The target is an HTH araC/xylS-type domain-containing protein from Paenibacillus.

Target sequence: MTANHLSYVFKTQLGVTIHNYLKHVRIEQAKLRIFQGSQNLTEIAEDVGFSSIHLFSRTFKANVGVMPSKFAAIDSTSINK

Starting antibody Fv, with its heavy chain (HC) and light chain (LC) each numbered sequentially: VH: QVQLVQSGAEVKKPGSSVKVSCKASGYSILRYLMHWVRQAPGQGLEWIGYIAVKLDVIEYNQKFKDKATITADESTNTAYMELSSLRSEDTAVYYCARSYRGFDYWGQGTLVTVSS VL: DIQMTQSPSTLSASVGDRVTITCSASSSLYHVHWYQQKPGKAPKLLIYTTSNLASGVPARFSGSGSGTEFTLTISSLQPDDFATYYCHQDKSTPYTFGQGTKVEVK

Predicted structure:
Amino acid sequence: MTANHLSYVFKTQLGVTIHNYLKHVRIEQAKLRIFQGSQNLTEIAEDVGFSSIHLFSRTFKANVGVMPSKFAAIDSTSINK
Amino acid sequence: QVQLVQSGAEVKKPGSSVKVSCKASGYSILRYLMHWVRQAPGQGLEWIGYIAVKLDVIEYNQKFKDKATITADESTNTAYMELSSLRSEDTAVYYCARSYRGFDYWGQGTLVTVSS
Amino acid sequence: DIQMTQSPSTLSASVGDRVTITCSASSSLYHVHWYQQKPGKAPKLLIYTTSNLASGVPARFSGSGSGTEFTLTISSLQPDDFATYYCHQDKSTPYTFGQGTKVEVK
């Protein structure tokens, strides 16, 4: 079974590419680490598998709708959605 | 001021279950992860799992995934942990703890004693 | 699983001594947290992210380290500091604590 066949099967069964699924998983992991508050955004980006803080921030905003720093706001009304 | 108040000590027979509560005040349990940690008599600290209420995520230490069930009730600002099929080795103090830059607030602990 | 190993397991010291506790991780970490626990009490956060004092923690406590090696130092031991100390990693689940270091009266 080739990598292209595995990618095809993955997409047809999950409705997303392997790359987009990995991206989603990484962003969900980043949310948890932001809530922990123990790592800075550069460390979080590296820890969840992004090659740069800029790519992480852009991808995070694209998937979550806000910059990572804004997502970390303490005000419960800011993050209820 | 943040406070975590746990339910009182329990004495249980083997094979039964127990549900420990952890009521938070001074903040919303939506905002932070809530962890459960056990300490057997004379022993160190062992992480059981956490709930991230806002993110709808629960994660367990694999050792405890068939023993512990973590839940929360946002309307009462309370987290729960249920231990099932209790055995004598489950005798320990069980803590809830919030995390933000480490486990910054802890409950007072709930002693669960399992004996016949 | 990331194993956290503290050294020493037990330490006898006198008031005024400089105390150093080490924590070794089985793989690289960005930071550790340190807790103090007295008998019959819940643990108390002492140091977060390697070197930052938690609220209300006296300045005689300090932390340092990187990678797999971290230290907690008490510059001049006080009577209130006789307790058990734990390091903790929150990088990878299962989150793990060191086995503890008991600091007791010499």

All structures here are computed, and every gain, loss or tie in binding is a prediction rather than a measurement.

## Design 1: HC 100, HC 101, LC 49

The first variant combines HC tyrosine 100 to methionine, HC arginine 101 to tyrosine and LC threonine 49 to isoleucine. The predicted verdict is a severely impaired binder. Originally, both HC residues lie against target Gly37, HC Arg101 makes a backbone-to-backbone hydrogen bond with target Gln36, and LC Thr49 touches target Ser38. The variant cannot be placed reliably, and no single substitution can be blamed. The starting sequence remains the working design.

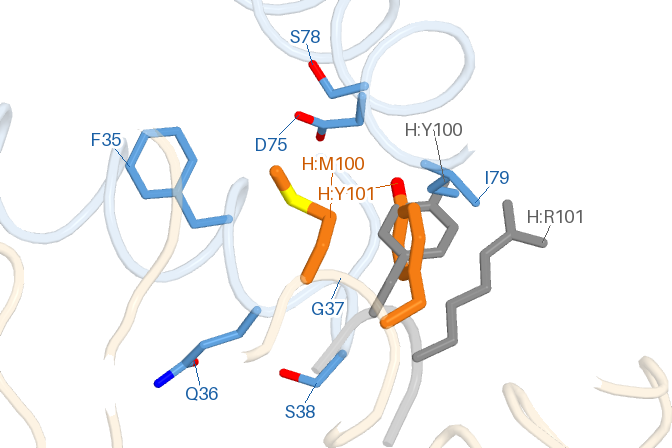
The HC Tyr100Met and Arg101Tyr substitutions near target Gln36, Gly37 and Ile79, with old side chains gray, new ones orange and target residues blue. The close-ups each come from a single predicted structure, whose polar contacts are dashed; the description keeps to bonds found in a majority of the models.

## Design 2: HC 100

Alone, HC tyrosine 100 to arginine is predicted to weaken binding. The tyrosine rests on target Gly37, whereas arginine only grazes target Gln36. A flat ring probably covers the backbone of a glycine better than a flexible, charged chain does. Tyrosine stays.

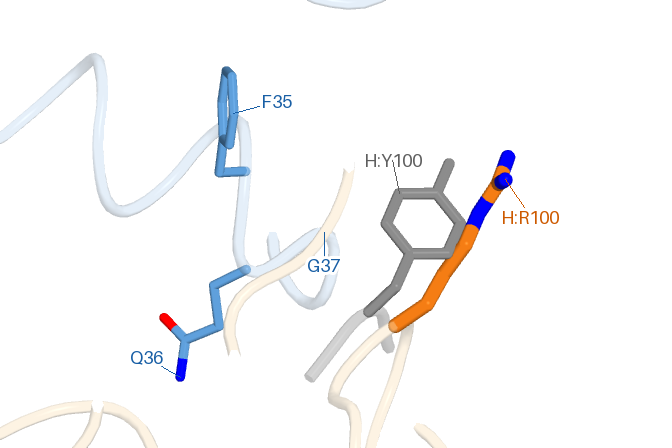
HC Tyr100Arg with target Phe35, Gln36 and Gly37.

## Design 3: HC 55, HC 101, LC 90

Together, HC leucine 55 to serine, HC arginine 101 to glutamine and LC aspartate 90 to glutamine yield a much looser binder in the model. HC Leu55 normally nestles against target Lys31, Leu32 and Phe35, while LC Asp90 hydrogen-bonds to target Ser38 and, through its backbone, to Gln36. No dependable complex emerges. Losing a hydrophobic side chain or a carboxylate could each matter, and the set is dropped.

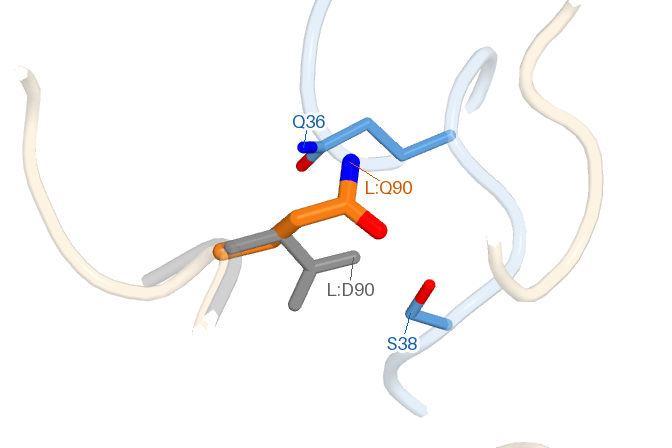
LC Asp90Gln with target Gln36 and Ser38, the variant overlaid on the earlier design's pose.

## Design 4: HC 31, HC 55, HC 99

Introducing HC arginine 31 to glycine, leucine 55 to arginine and serine 99 to glycine decreases predicted affinity. HC Gly31 gives up contacts with target Asp75 and Ile79, while HC 99 remains marginal. HC Arg55 gains a salt bridge to target Glu28, but sits near the like charge of Lys31 and loses Phe35, as does HC Lys54. The new ion pair apparently cannot offset these costs, so none of the three is kept.

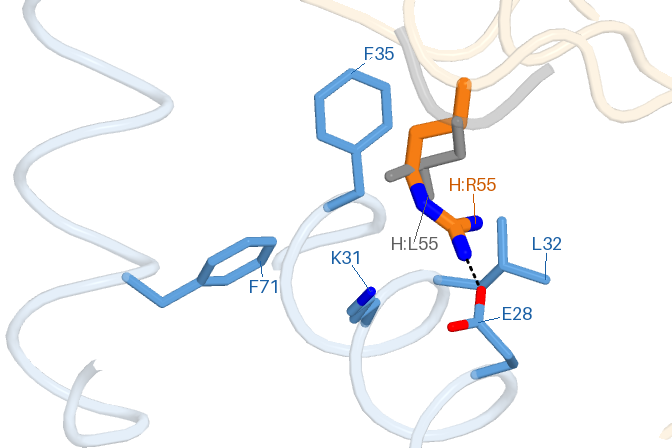
HC Leu55Arg with target Glu28, Lys31, Leu32 and Phe35.

## Design 5: LC 90

With LC aspartate 90 to asparagine, the working design is expected to remain the better binder. Asparagine has nearly the same shape but no charge, and the hydrogen bonds to target Gln36 and Ser38 disappear. LC His31 also leaves target Ser38 and bonds to Glu43. The serine hydroxyl seems to prefer a carboxylate, the stronger acceptor.

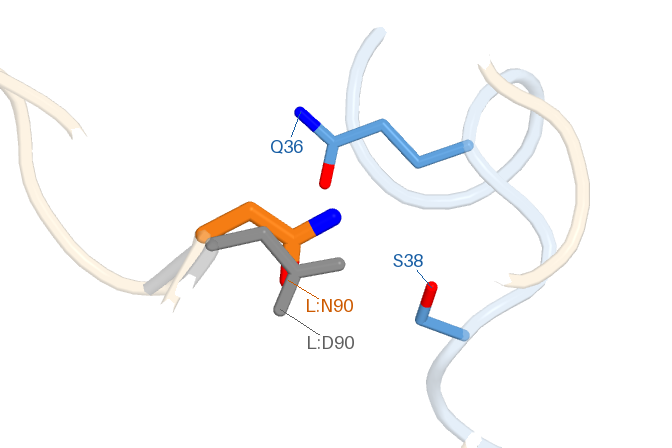
LC Asp90Asn with target Gln36 and Ser38.

## Design 6: HC 50, HC 101, LC 30

Next come HC tyrosine 50 to tryptophan, HC arginine 101 to threonine and LC tyrosine 30 to asparagine. The computed verdict is a greatly impaired binder, which is discarded. HC Tyr50 ordinarily touches target Leu32, and LC Tyr30 spans target Glu43, Glu46 and Asp47, hydrogen-bonding to Glu46. Asparagine may be too short for that job, but the pose is too uncertain to tell.

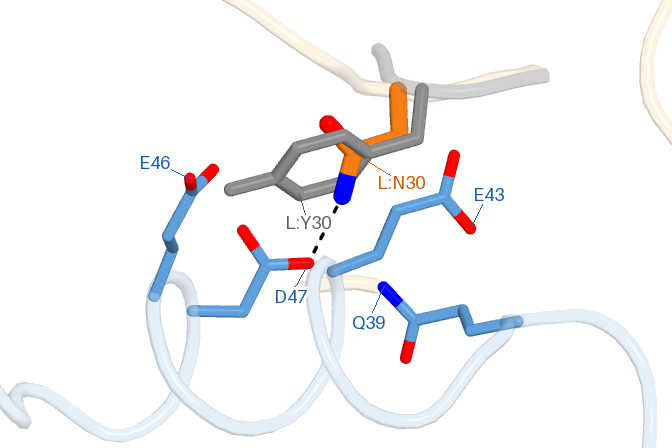
LC Tyr30Asn with target Gln39, Glu43, Glu46 and Asp47.

## Design 7: HC 33

HC leucine 33 to isoleucine is predicted to leave binding about the same. Isoleucine keeps the contact with target Phe35 and adds Leu32 and Gln36, but HC Val57 loses target Leu32 and LC Tyr30 stops packing against target Glu46. Gains and losses appear to cancel, and leucine stays.

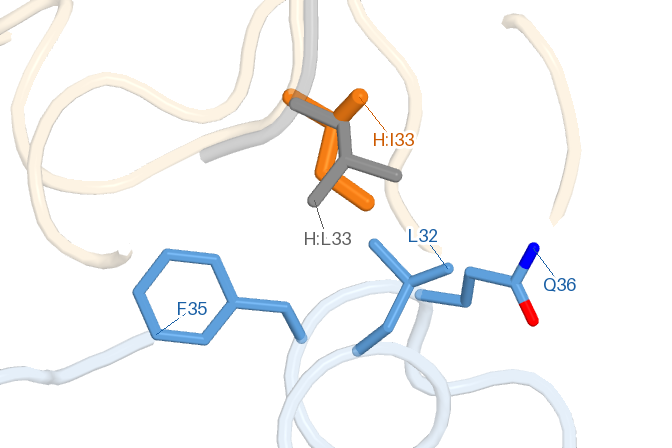
HC Leu33Ile with target Leu32, Phe35 and Gln36.

## Design 8: HC 31

HC arginine 31 to tyrosine yields a binder modelled as roughly equivalent to the working design. Arginine touches target Asp75 and Ile79, and tyrosine touches Ser78 and Ile79. A positive charge therefore seems unnecessary here. The substitution is not adopted.

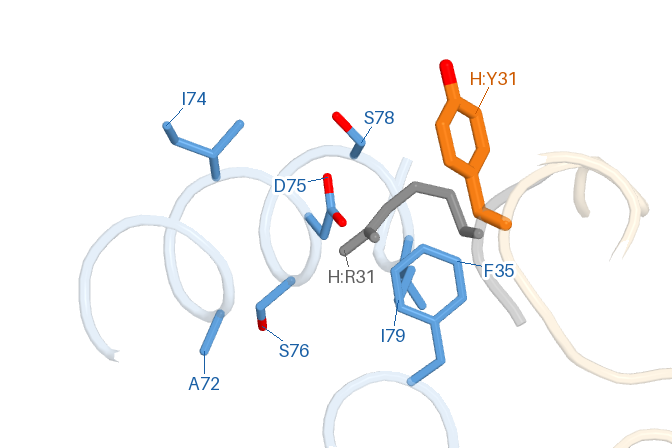
HC Arg31Tyr with target Asp75, Ser78 and Ile79.

## Design 9: LC 95

Introducing LC tyrosine 95 to arginine increases predicted affinity. Both residues hydrogen-bond to target Gln36, so the contacts alone do not explain the gain. Arginine's flexibility and several donor groups may suit the glutamine amide better. This becomes the working design.

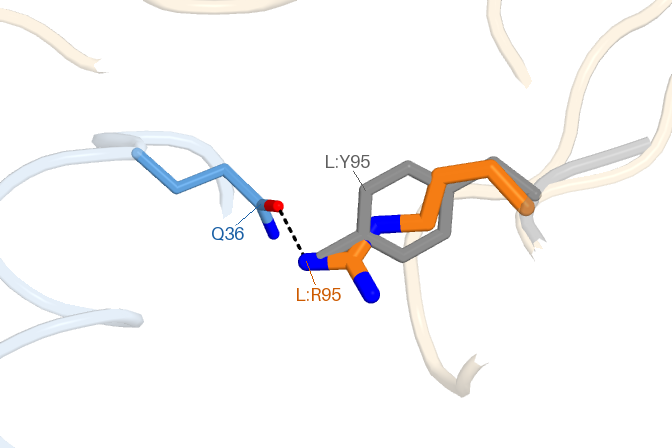
LC Tyr95Arg with target Gln36.

## Design 10: LC 90

If LC aspartate 90 to asparagine is made in this new background, the working design is expected to be by far the better binder. The aspartate packs against target Gln36 and hydrogen-bonds to both it and Ser38. With asparagine, no reliable pose is found, which again points to the charge.

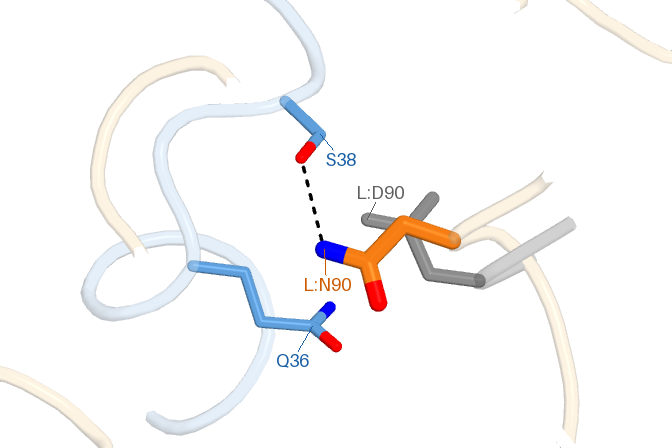
LC Asp90Asn with target Gln36 and Ser38.

## Design 11: LC 90

For LC aspartate 90 to proline, the predicted verdict is a severely impaired binder, with no trustworthy placement. Proline offers no side-chain partner for target Ser38, and its ring may distort the backbone that bonds to target Gln36. Aspartate is retained.

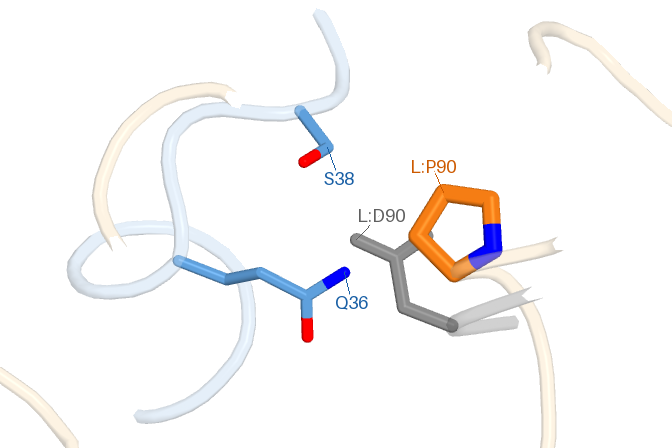
LC Asp90Pro with target Gln36 and Ser38.

## Design 12: LC 91

LC lysine 91 to arginine is predicted to strengthen binding. Both residues bond through their backbone to target Arg33 and lie against Asp47, but only arginine forms a salt bridge with that aspartate. Its longer reach and planar guanidinium probably pair better with the carboxylate. HC Arg101 also picks up contact with target Gly37. LC Arg91 joins the working design.

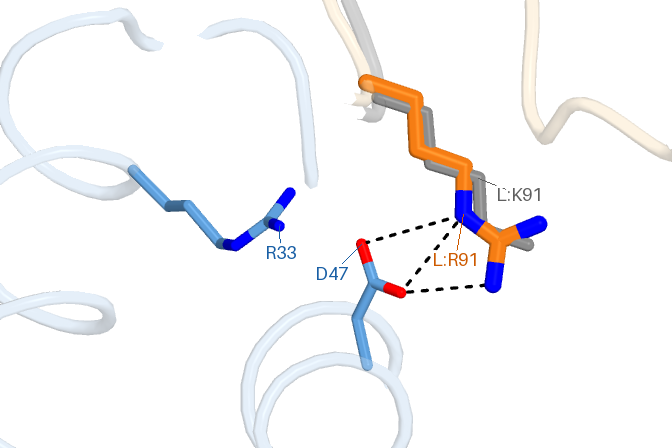
LC Lys91Arg with target Arg33 and Asp47.

## Design 13: HC 26, HC 55, HC 101

HC glycine 26 to leucine, leucine 55 to phenylalanine and arginine 101 to glutamate together yield a binder of about equal computed affinity. HC 26 makes no lasting contact either way. HC Phe55 keeps leucine's partners and adds target Phe71, although HC Tyr50 loses target Leu32 and LC His33 loses target Ser38. HC Glu101 leaves target Gly37 but preserves the bond to Gln36, since a backbone bond can survive a charge reversal. The working design is unchanged.

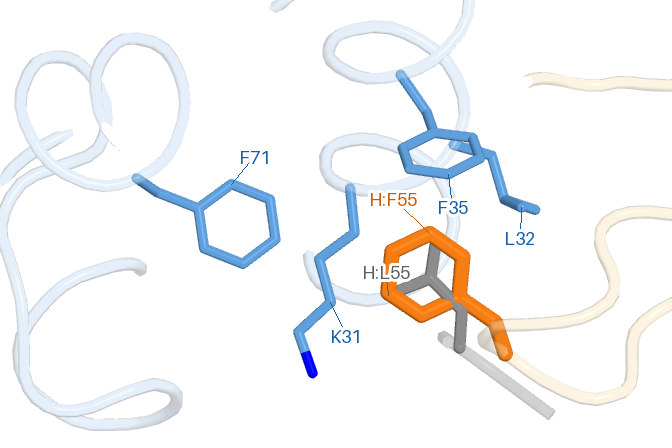
HC Leu55Phe with target Lys31, Leu32, Phe35 and Phe71.

## Design 14: HC 31, HC 32, LC 90

Introducing HC arginine 31 to asparagine, HC tyrosine 32 to glycine and LC aspartate 90 to glutamate increases predicted affinity. LC Glu90 preserves the carboxylate and its predecessor's contacts. HC Asn31 trades target Asp75 for a hydrogen bond to the Ser78 backbone and packing against Ile79. HC Tyr27 now meets target Asn80, and HC Ser28 pairs backbones with target Lys81, though a few contacts elsewhere lapse.

Removing HC Tyr32, which had no stable contact, may make room for the target's C-terminal end. The credit cannot be divided, and all three are carried forward.

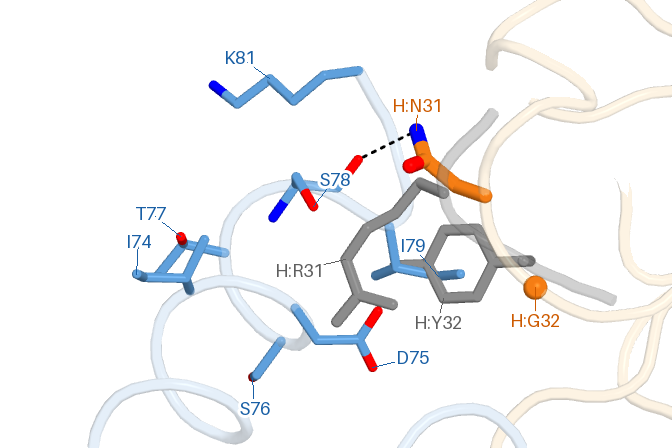
HC Arg31Asn and Tyr32Gly with target Asp75, Ser78, Ile79 and Lys81.

## Design 15: HC 99

With HC serine 99 to glycine, the working design is expected to be roughly matched. Both residues only brush target Phe35, so little seems at stake. LC Thr49 gains a bond to the target Ser38 backbone, while LC Tyr30 loses target Gln39. Serine stays.

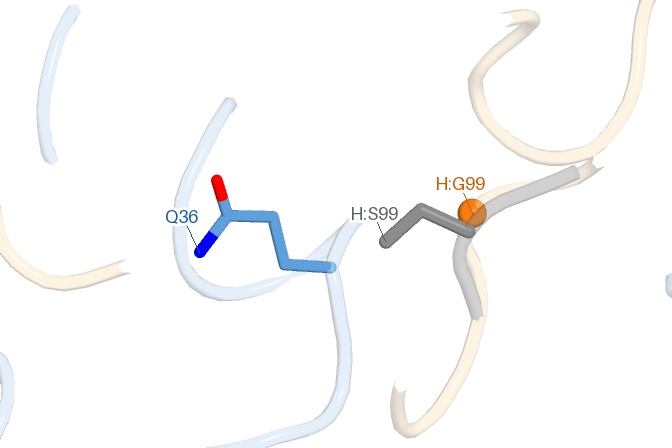
HC Ser99Gly with target Gln36.

## Design 16: HC 102

For HC glycine 102 to leucine, the computed verdict is a greatly impaired binder. Glycine skims target Gln36 and Ser38, whereas leucine finds no steady partner. HC Tyr27, Ser28 and Asn31 also lose their links to target Asn80, Lys81 and Ser78. The added bulk may reshape the loop and shift the whole pose, so glycine is retained.

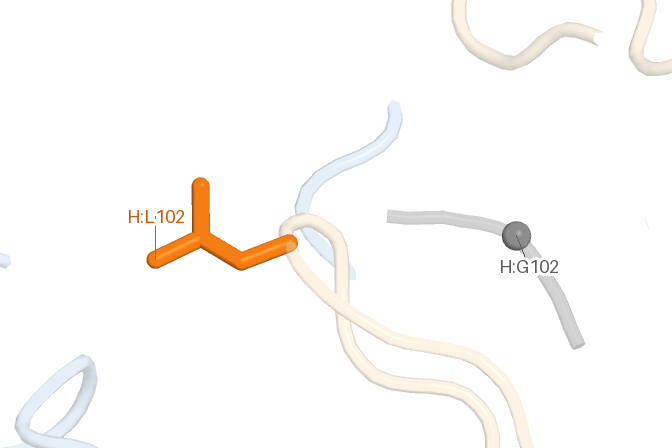
HC Gly102Leu, with the old binder overlaid on the new pose and no target residue near enough to draw.

## What the predictions favor

Design 14 is the best overall, predicted to bind far better than the start, with a confidently modelled interface. It carries HC Asn31 and Gly32, and LC Glu90, Arg91 and Arg95.

Final sequence: VH: QVQLVQSGAEVKKPGSSVKVSCKASGYSILNGLMHWVRQAPGQGLEWIGYIAVKLDVIEYNQKFKDKATITADESTNTAYMELSSLRSEDTAVYYCARSYRGFDYWGQGTLVTVSS VL: DIQMTQSPSTLSASVGDRVTITCSASSSLYHVHWYQQKPGKAPKLLIYTTSNLASGVPARFSGSGSGTEFTLTISSLQPDDFATYYCHQERSTPRTFGQGTKVEVK

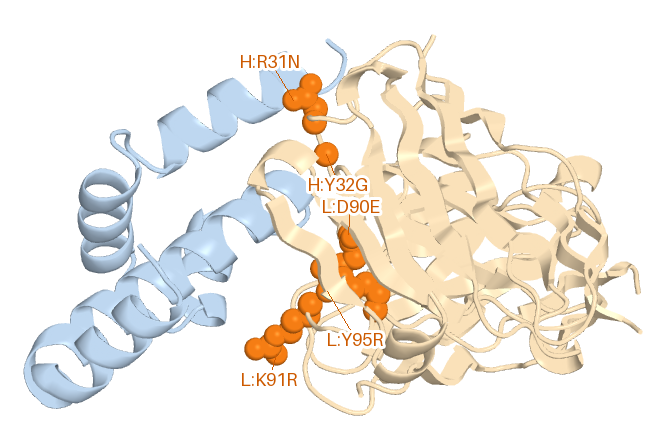
The final complex, with the target pale blue, the binder pale orange and side chains that differ from the start as orange spheres.

The predictions favor a hydrogen-bond network around target Gln36 and Ser38, built from a carboxylate at LC 90, arginine at LC 95 and the backbone of HC 101. On the target's acidic helix, they favor arginine at LC 91 opposite Asp47, with LC Tyr30 covering Glu43 and Glu46.

Target Leu32 and Phe35 appear to suit hydrophobic partners, such as leucine or isoleucine at HC 33 and leucine or phenylalanine at HC 55, alongside HC Tyr50. Target Ser78 to Lys81 is engaged best with HC Asn31 and Gly32, supported by HC Tyr27, Ser28, Arg98 and Tyr100.

The models argue against removing the charge at LC 90, placing arginine at HC 100 or adding bulk at HC 102. Less certainly, because they appear only in combinations, they also disfavor polar or charged residues at HC 55.